# Designing an antibody Fv against a GIY-YIG domain

The target is a bacterial GIY-YIG domain-containing protein: MGKKIKRRDNYFVYIVKCPNNFFYTGYTSNLAKRIKRHNSGHGAKYLRGKLPVKLVFAKQYRNYKNALIEERRVKKLTRREKKRMILAYKKKKIN

The starting Fv, with heavy (HC) and light (LC) chains each numbered sequentially: VH: EVQLVESGAEVKKPGASVKVSCKASGYTSTDYIIHWVRQAPGQRLEWMGWIYIGNGNTKYSQKFQDRVTITRDTSASTAYMELSSLRSEDTAIYYCARNEWVYSYSTNIFFDETQIYWGQGTLVTVSS VL: QSALTQPASVSGSPGQSITISCTGTSSDVDDGDDVSWFQQHPGKAPKLMLYDVFFRASGVSSRFSGSKSGNTASLTISGLQAEDEADYYCSSSEFFGLGVFGGGTKLTVL

Predicted complex (target, then binder):
């Protein structure tokens, strides 16, 4: 009875980079599985001619609603804005 | 530990083709790229192209796209580079380089580490 | 098409710091593209030192660091040692950090 409600507590909004220099924004509950699924050709239809893809950004959210809102916002960003966001994320890894 | 072994040195005449192989050992994943890079004696490194081992997708340098073909045989863990219509200026050492990424996730930040492993180089000499 | 300009040579004494520049013309370095640095000793295959401008490859000494300003990426080697004497190449690509190479810089340790 309560089993039909969303049971996942963690979602990721992520960006992958394609060889043709495009960015693709998505969300998932499992980053590693999703990237592997993209690169096997069984992921997003948009990416099938653009493999392999490389994960360049990820951010965790506790529930899917917040992840969906952020994914929608990130999808609307310009290429320059995504590059700036990715660079800021990379700089966190240095620290 | 990944090891890349390239095929032996070759001597070719102008107008011929050469096919260099690059065999990977010590690893079973197909989720990686093989780059081909050449270096003429005393000259800079030149990137020629890459192949994604997972599906055979390729990208070529504009300089070489009309003469180079990069292929793979996943059952043999081997990539190939074939350069046609050889000229004397194609005399060079030809390297393969395996490019892969290792992802880890810690403290709400994912980390990626780029790894590049190089073959020993294959000397191709083009002389009449 | 795209060109990466490096100085032909640089030199330094043991213990000093040196910097090698890598300048793009109108394009890829300035847009935050991946820039990698490779060390090559004579007769050897190149070795990845830095990727993605800032990050050291596994096993590379912290004496090697990278930076970027405008369309110029820089490799800095501190505490210069005799074994650092080699050729250094930058490479720029919109994907994977290996693509167009600079002309190379010969580092001499005096």
């Amino acid at each position: 009875m309560g089993k039909k409600i969303k049971r996942r507590d963690n979602y990721f909004v992520y960006i992958v980079k394609c060889p043709n220099n495009f960015f693709y924004t998505g969300y998932t509950s499992n980053l590693a599985k999703r990237i592997k699924r993209h690169n096997s050709g069984h992921g997003a239809k948009y990416l099938r001619g653009k493999l392999p893809v490389k994960l360049v950004f990820a951010k965790q959210y506790r529930n899917y609603k917040n992840a969906l809102i952020e994914e929608r916002r990130v999808k609307k960003l310009t290429r320059r804005e995504k590059k700036r966001m990715i660079l800021a994320y990379k700089k966190k890894k240095i620290n | 530990e990944v090891q890349l072994v390239e095929s032996g040195a070759e001597v070719k005449k102008p107008g011929a083709s050469v096919k260099v192989s690059c065999k990977a050992s010590g690893y079973t994943s197909t989720d990686y790229i093989i780059h081909w890079v050449r270096q003429a004696p005393g000259q800079r490194l030149e990137w020629m192209g890459w192949i994604y081992i997972g599906n055979g997708n390729t990208k070529y340098s504009q300089k070489f796209q009309d003469r180079v073909t990069i292929t793979r045989d996943t059952s043999a863990s081997t990539a190939y580079m074939e350069l046609s219509s050889l000229r004397s200026e194609d005399t060079a050492i030809y390297y393969c380089a395996r490019n892969e990424w290792v992802y880890s996730y810690s403290t709400n930040i994912f980390f990626d580490e780029t790894q590049i492993y190089w073959g020993q180089g294959t000397l191709v000499t083009v002389s009449s | 098409q795209s060109a990466l300009t490096q100085p032909a040579s640089v030199s330094g004494s043991p213990g000093q710091s040196i910097t090698i520049s890598c300048t793009g013309t109108s394009s890829d370095v300035d847009d935050g593209d991946d820039v990698s640095w490779f060390q090559q000793h004579p007769g050897k295959a190149p070795k990845l030192m830095l990727y993605d401008v800032f990050f050291r490859a596994s096993g590379v000494s912290s004496r090697f660091s990278g930076s970027k300003s405008g369309n110029t990426a820089s490799l800095t080697i501190s505490g210069l040692q005799a074994e650092d004497e080699a050729d250094y190449y930058c490479s720029s690509s919109e994907f994977f950090g290996l693509g167009v190479f600079g002309g190379g810089t010969k580092l001499t340790v005096l």

All structures and outcomes here are computed predictions, untested by experiment.

## HC I109E and LC D31V

HC Ile109 grazes target Tyr89 and Lys93, and LC Asp31 grazes target Lys83. With both mutations, the predicted hold loosens, so the starting Fv remains the baseline. HC Glu109 forms a salt bridge with target Lys93, but HC Tyr103 and Phe110 lose hydrogen bonds to the target, probably outweighing it.

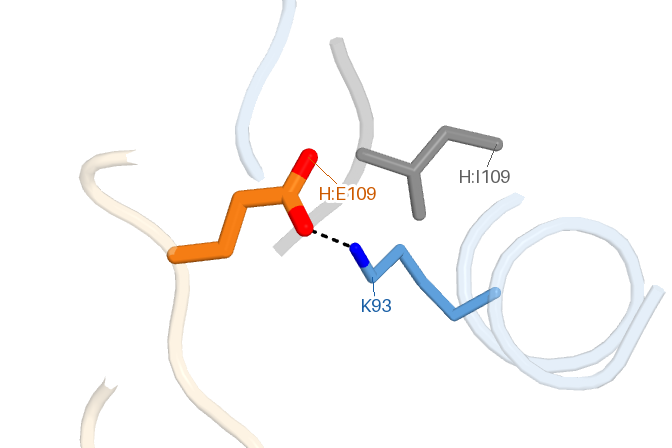
HC I109E near target Lys93, with the old binder overlaid on the new pose (old side chain gray, new orange, target blue). Here and below, any dashes link polar atoms that lie close in one sampled model; only those that persist from model to model count as bonds in the text.

## HC Y52L/Y105F

HC Tyr52 packs against target Leu51 and Pro52, while HC Tyr105 has no stable contact. For predicted binding, the pair is very harmful and is dropped. No reliable pose emerges, leaving no contacts to explain why.

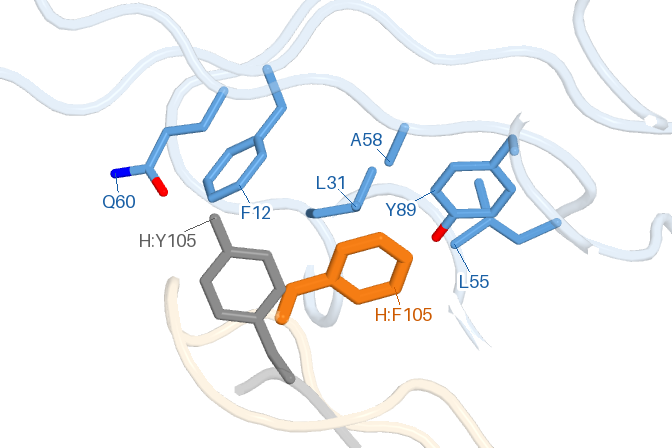
HC Y105F with target Phe12, Leu31, Leu55 and Tyr89.

## LC D31N/F54W/E94Y

LC Asp31 grazes target Lys83, LC Phe54 touches target Ile94, and LC Glu94 meets target Lys17 and Asn21. This design is predicted to bind comparably, and the baseline stays. LC Trp54 adds target Leu87, but HC Phe110 loses some packing, perhaps an even trade.

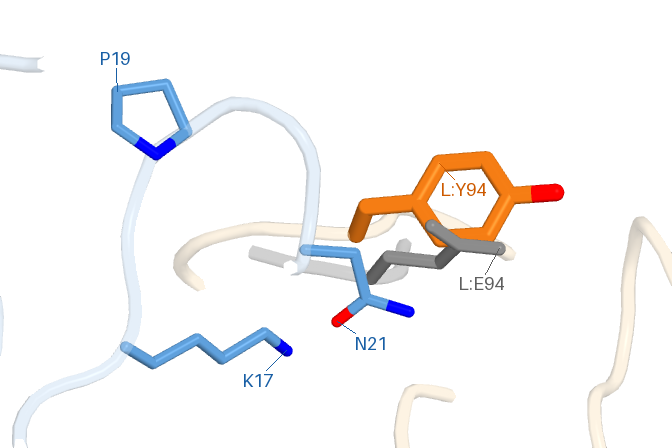
LC E94Y with target Lys17, Pro19 and Asn21.

## HC Y52V/F111W

HC Tyr52 rests on target Leu51 and Pro52, and HC Phe111 on target Lys93. These mutations greatly destabilize the modelled complex and are discarded. Again there is no trustworthy pose. Both such designs remove HC Tyr52, suggesting that its ring matters.

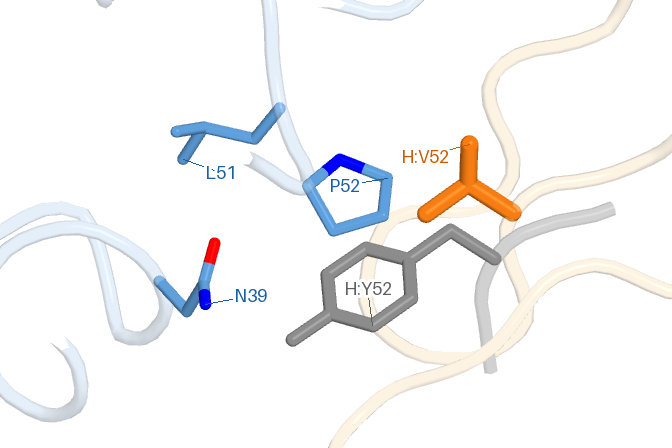
HC Y52V with target Asn39, Leu51 and Pro52.

## HC Y103I/F110P

In CDR-H3, HC Tyr103 contacts target Leu55, and HC Phe110 lies along target Leu55 to Ala58 and Tyr89. With both replaced, the predicted hold tightens, giving a new baseline. HC Ile103 reaches target Leu31, Ala32 and Ile35 on a helix, as well as Leu55. HC Pro110 packs against target Phe12, Leu31 and Ala58, keeping the backbone hydrogen bond to Tyr89. Together, the compact side chains probably seat the loop better on this hydrophobic patch.

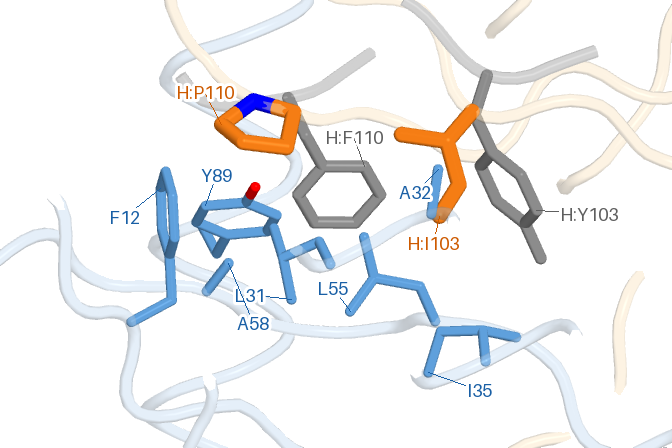
HC Y103I/F110P with target Phe12, Leu31, Ile35, Leu55 and Tyr89.

## HC P110I/F111Y

HC Pro110 sits on the hydrophobic patch, and HC Phe111 on target Lys93. For predicted binding, the pair is harmful and is set aside. HC Ile110 keeps the packing but loses the bond to target Tyr89, and HC Tyr111 finds no steady partner. Proline's rigidity may have been shaping the loop.

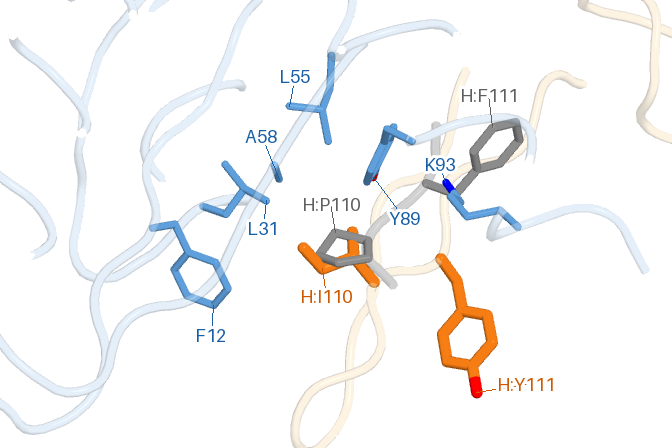
HC P110I/F111Y with target Phe12, Leu31, Ala58, Tyr89 and Lys93.

## HC Y105F and LC D30I

HC Tyr105 brushes target Leu31 and Ala32, and LC Asp30 brushes target Lys83. The design is predicted to match the baseline, which stays. HC Phe105 still skims target Leu31 and LC Ile30 has no lasting contact, so little seems to have been at stake.

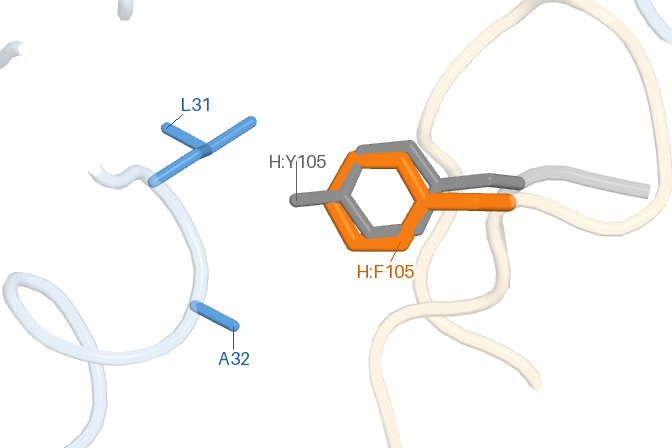
HC Y105F with target Leu31 and Ala32.

## HC N57V/I103Y and LC F55E

HC Asn57 hydrogen-bonds to the backbone of target Leu51, HC Ile103 covers the hydrophobic patch, and LC Phe55 lies against target Lys90, Lys93 and Ile94. The mutations strongly destabilize the predicted complex and are not kept. HC Val57 loses the bond, HC Tyr103 retreats to target Leu55, and LC Glu55 hardly engages, despite the nearby lysines. Any of these losses could contribute.

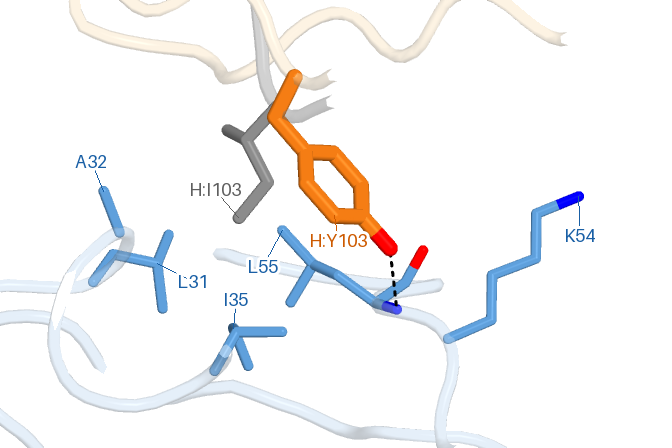
HC I103Y with target Leu31, Ala32, Ile35 and Leu55.

## LC F95Y/F96V

In CDR-L3, LC Phe95 packs against target Cys18, Pro19, Pro52 and Val53, and LC Phe96 against target Lys54. With both mutations, the predicted hold is about the same, and the baseline stands. LC Tyr95 hydrogen-bonds to the backbone of target Pro52, and HC Trp101 picks up target Lys54, possibly compensating as LC Val96 disengages.

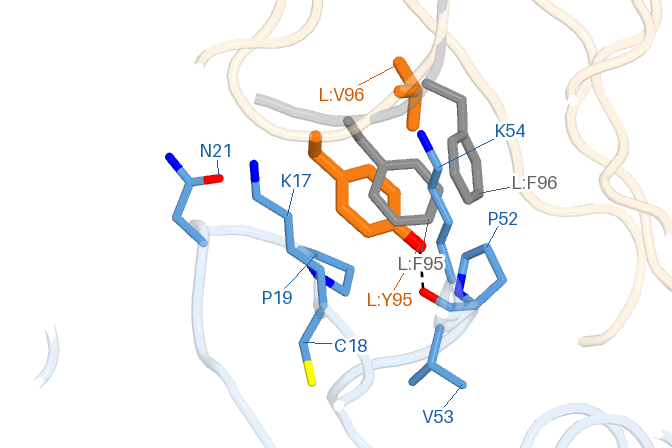
LC F95Y/F96V with target Cys18, Pro19, Pro52 and Lys54.

## HC W101D/P110V

HC Trp101 contacts target Pro52 and Val53, while HC Pro110 sits on the hydrophobic patch. For predicted binding, this pair is very harmful and is dropped. HC Asp101 forms a salt bridge with target Lys54, but HC Val110 shifts to target Leu55 and HC Ile103 loses target Ile35 and Leu55. The charge pair apparently cannot repay the lost packing.

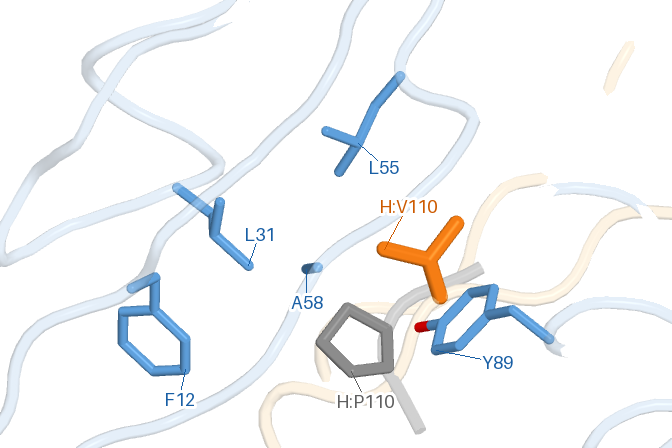
HC P110V with target Phe12, Leu31, Leu55, Ala58 and Tyr89.

## HC I103F and LC D31Q

HC Ile103 touches target Leu31, Ala32, Ile35 and Leu55, and LC Asp31 now pairs with target Arg79 and Lys83. The design is a comparable predicted binder, so the baseline stays. HC Phe103 keeps only target Leu31 and Ala32, and LC Gln31 loses the salt bridges. The contacts do not explain why this costs so little.

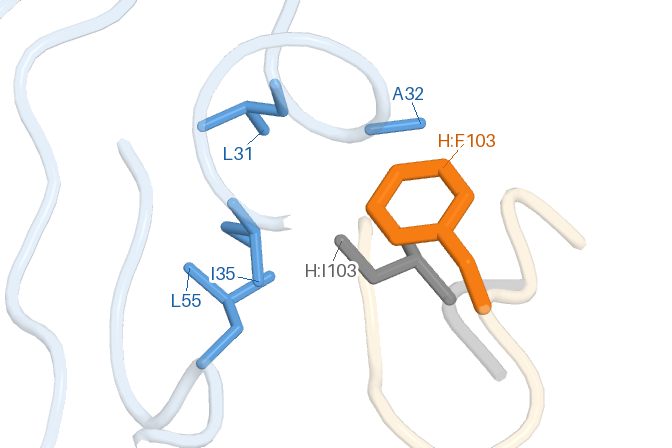
HC I103F with target Leu31, Ala32, Ile35 and Leu55.

## HC D31N/F111Y and LC G32L

HC Asp31 grazes target Asn39, HC Phe111 touches target Lys93, and LC Gly32 hydrogen-bonds through its backbone to target Lys17. These mutations stabilize the predicted complex and enter the baseline. HC Asn31 still only grazes and LC Leu32 has no steady contact, but HC Tyr111 spreads over target Val56, Tyr89, Lys90 and Lys93. That packing may explain the gain, though the same tyrosine found no partner beside HC Ile110, so context seems to matter.

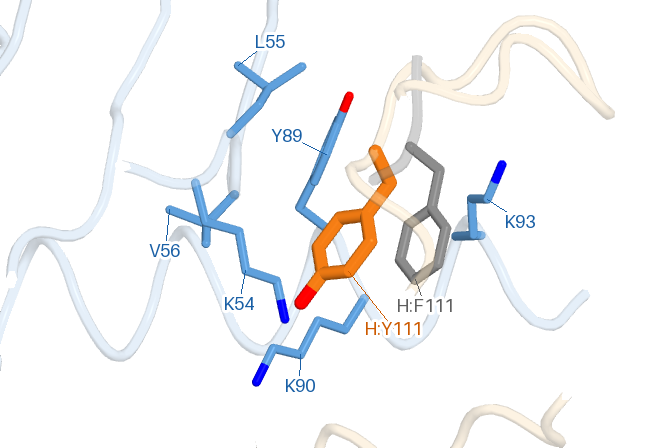
HC F111Y with target Val56, Tyr89, Lys90 and Lys93.

## HC D112T and LC E94T

HC Asp112 packs against target Lys54 and Leu55, hydrogen-bonding to the latter's backbone. LC Glu94 skims target Asn20 and Asn21. With both threonines, the predicted hold tightens, and this becomes the baseline. HC Thr112 still bonds to target Leu55, while LC Thr94 only brushes target Pro19. The gain may be indirect, since HC Ser104, HC Tyr105 and LC Asp30 form new polar contacts with target Lys93, Ala32 and Arg79, respectively.

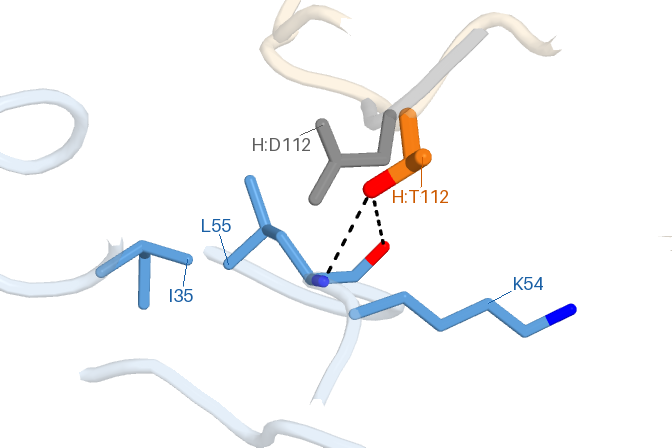
HC D112T with target Ile35, Lys54 and Leu55.

## HC W50D/Y105Q/S106D

HC Trp50 covers target Pro19 and Pro52, HC Tyr105 bonds to the backbone of target Ala32, and HC Ser106 bonds to target Lys93. For predicted binding, the set is harmful and is discarded. None of the replacements holds a contact. Aspartate is probably a poor substitute for a ring against prolines, though the lost hydrogen bonds may matter too.

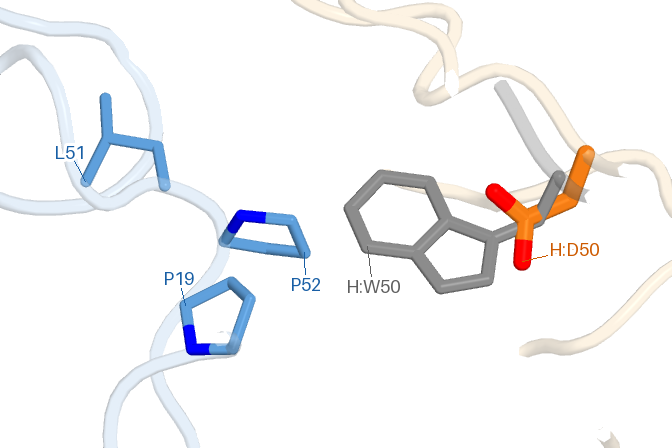
HC W50D with target Pro19, Leu51 and Pro52.

## HC Y105L and LC D33G/D52Y

HC Tyr105 bonds to target Ala32, while LC Asp33 and Asp52 form salt bridges with target Lys83 and Lys54, respectively. This design is a far weaker predicted binder, and the baseline stays. HC Leu105 and LC Gly33 disengage, and LC Tyr52 merely packs against target Lys54. Removing acids that face this basic surface probably hurts, as may the loss of CDR-H3 bonds to target Lys93.

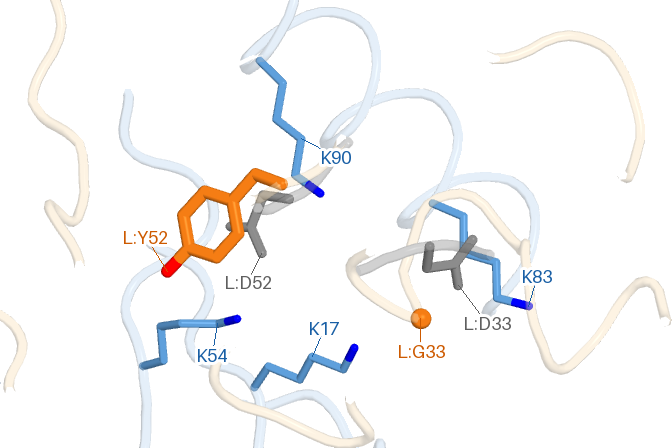
LC D33G/D52Y with target Lys17, Lys54, Lys83 and Lys90.

## LC F55I/F96Y

LC Phe55 lies on target Lys90, Lys93 and Ile94, and LC Phe96 on target Pro52 and Lys54. The pair leaves the predicted complex about as stable and is not adopted. LC Ile55 keeps only target Lys93, but LC Tyr96 bonds to the backbone of target Val53 and Lys54, perhaps balancing the loss.

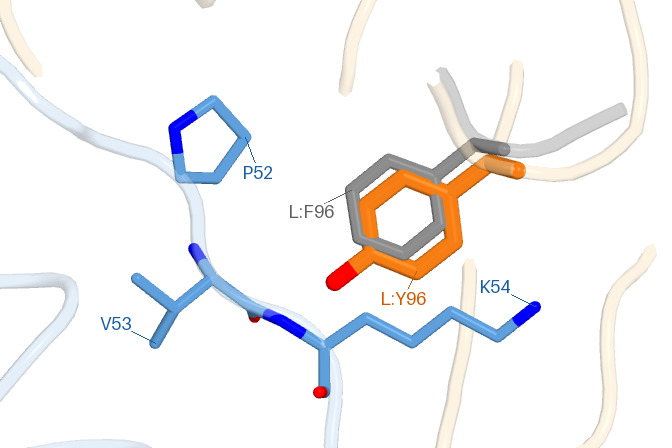
LC F96Y with target Pro52, Val53 and Lys54.

## HC I109H/P110D and LC D34Q

HC Ile109 packs against target Tyr89, Lys92 and Lys93, HC Pro110 against target Leu31 and Ala58, and LC Asp34 pairs with target Lys17, Lys54 and Lys90. With these mutations, the predicted hold loosens, so the baseline stays. HC Asp110 gains a salt bridge with target Lys93 but loses Leu31, HC His109 moves to target Phe12, and LC Gln34 forms no salt bridges. The losses likely outweigh the new charge pair.

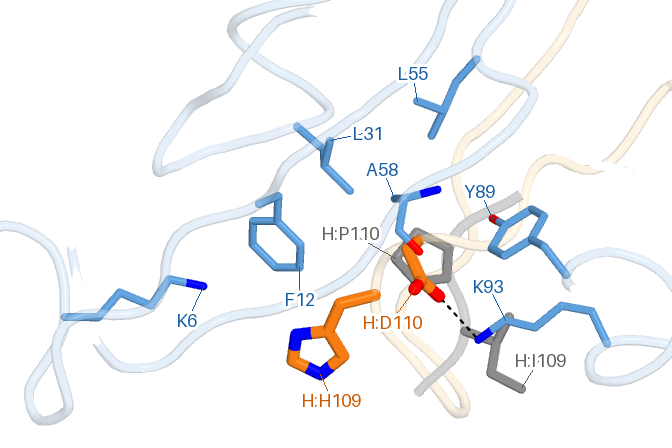
HC I109H/P110D with target Phe12, Leu31, Ala58, Tyr89 and Lys93.

## What the predictions favor

The best design carries HC D31N/Y103I/F110P/F111Y/D112T and LC G32L/E94T, and is predicted to bind far better than the starting Fv.

Its sequence: VH: EVQLVESGAEVKKPGASVKVSCKASGYTSTNYIIHWVRQAPGQRLEWMGWIYIGNGNTKYSQKFQDRVTITRDTSASTAYMELSSLRSEDTAIYYCARNEWVISYSTNIPYTETQIYWGQGTLVTVSS VL: QSALTQPASVSGSPGQSITISCTGTSSDVDDLDDVSWFQQHPGKAPKLMLYDVFFRASGVSSRFSGSKSGNTASLTISGLQAEDEADYYCSSSTFFGLGVFGGGTKLTVL

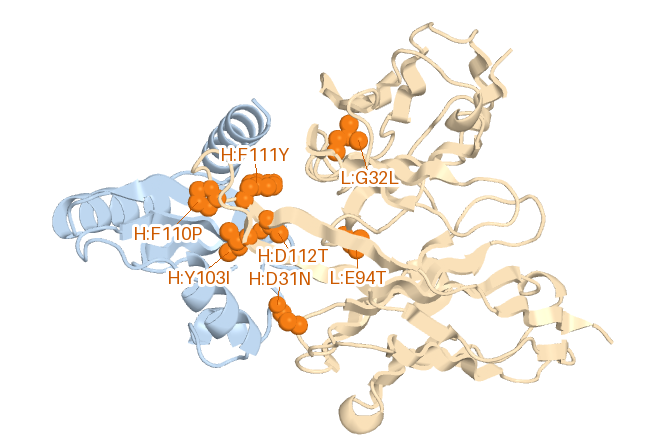
The final complex, with the target pale blue, the binder pale orange and mutated side chains as orange spheres.

No mutation was tested alone, so individual roles are inferred. The predictions favor hydrophobic side chains against target Leu31, Ile35, Leu55 and Ala58: proline at HC 110, and isoleucine at HC 103, where phenylalanine is tolerated. Against target Tyr89 to Lys93, they favor HC Ile109 and Tyr111, supported by hydrogen bonds from HC Ser104 and Ser106. HC Thr112 secures the backbone of target Leu55.

Target Pro19 and Pro52 appear to want aromatic cover, supplied by HC Trp50, Tyr52 and Trp101 and LC Phe95. The surrounding lysines suit acids at LC 33, 34 and 52, while LC 31, 54, 94 and 96 accept some variation.

The predictions argue against shrinking HC Tyr52, replacing HC Pro110, stripping those light-chain acids, or trading hydrophobic packing for a new salt bridge, even on so positively charged a target.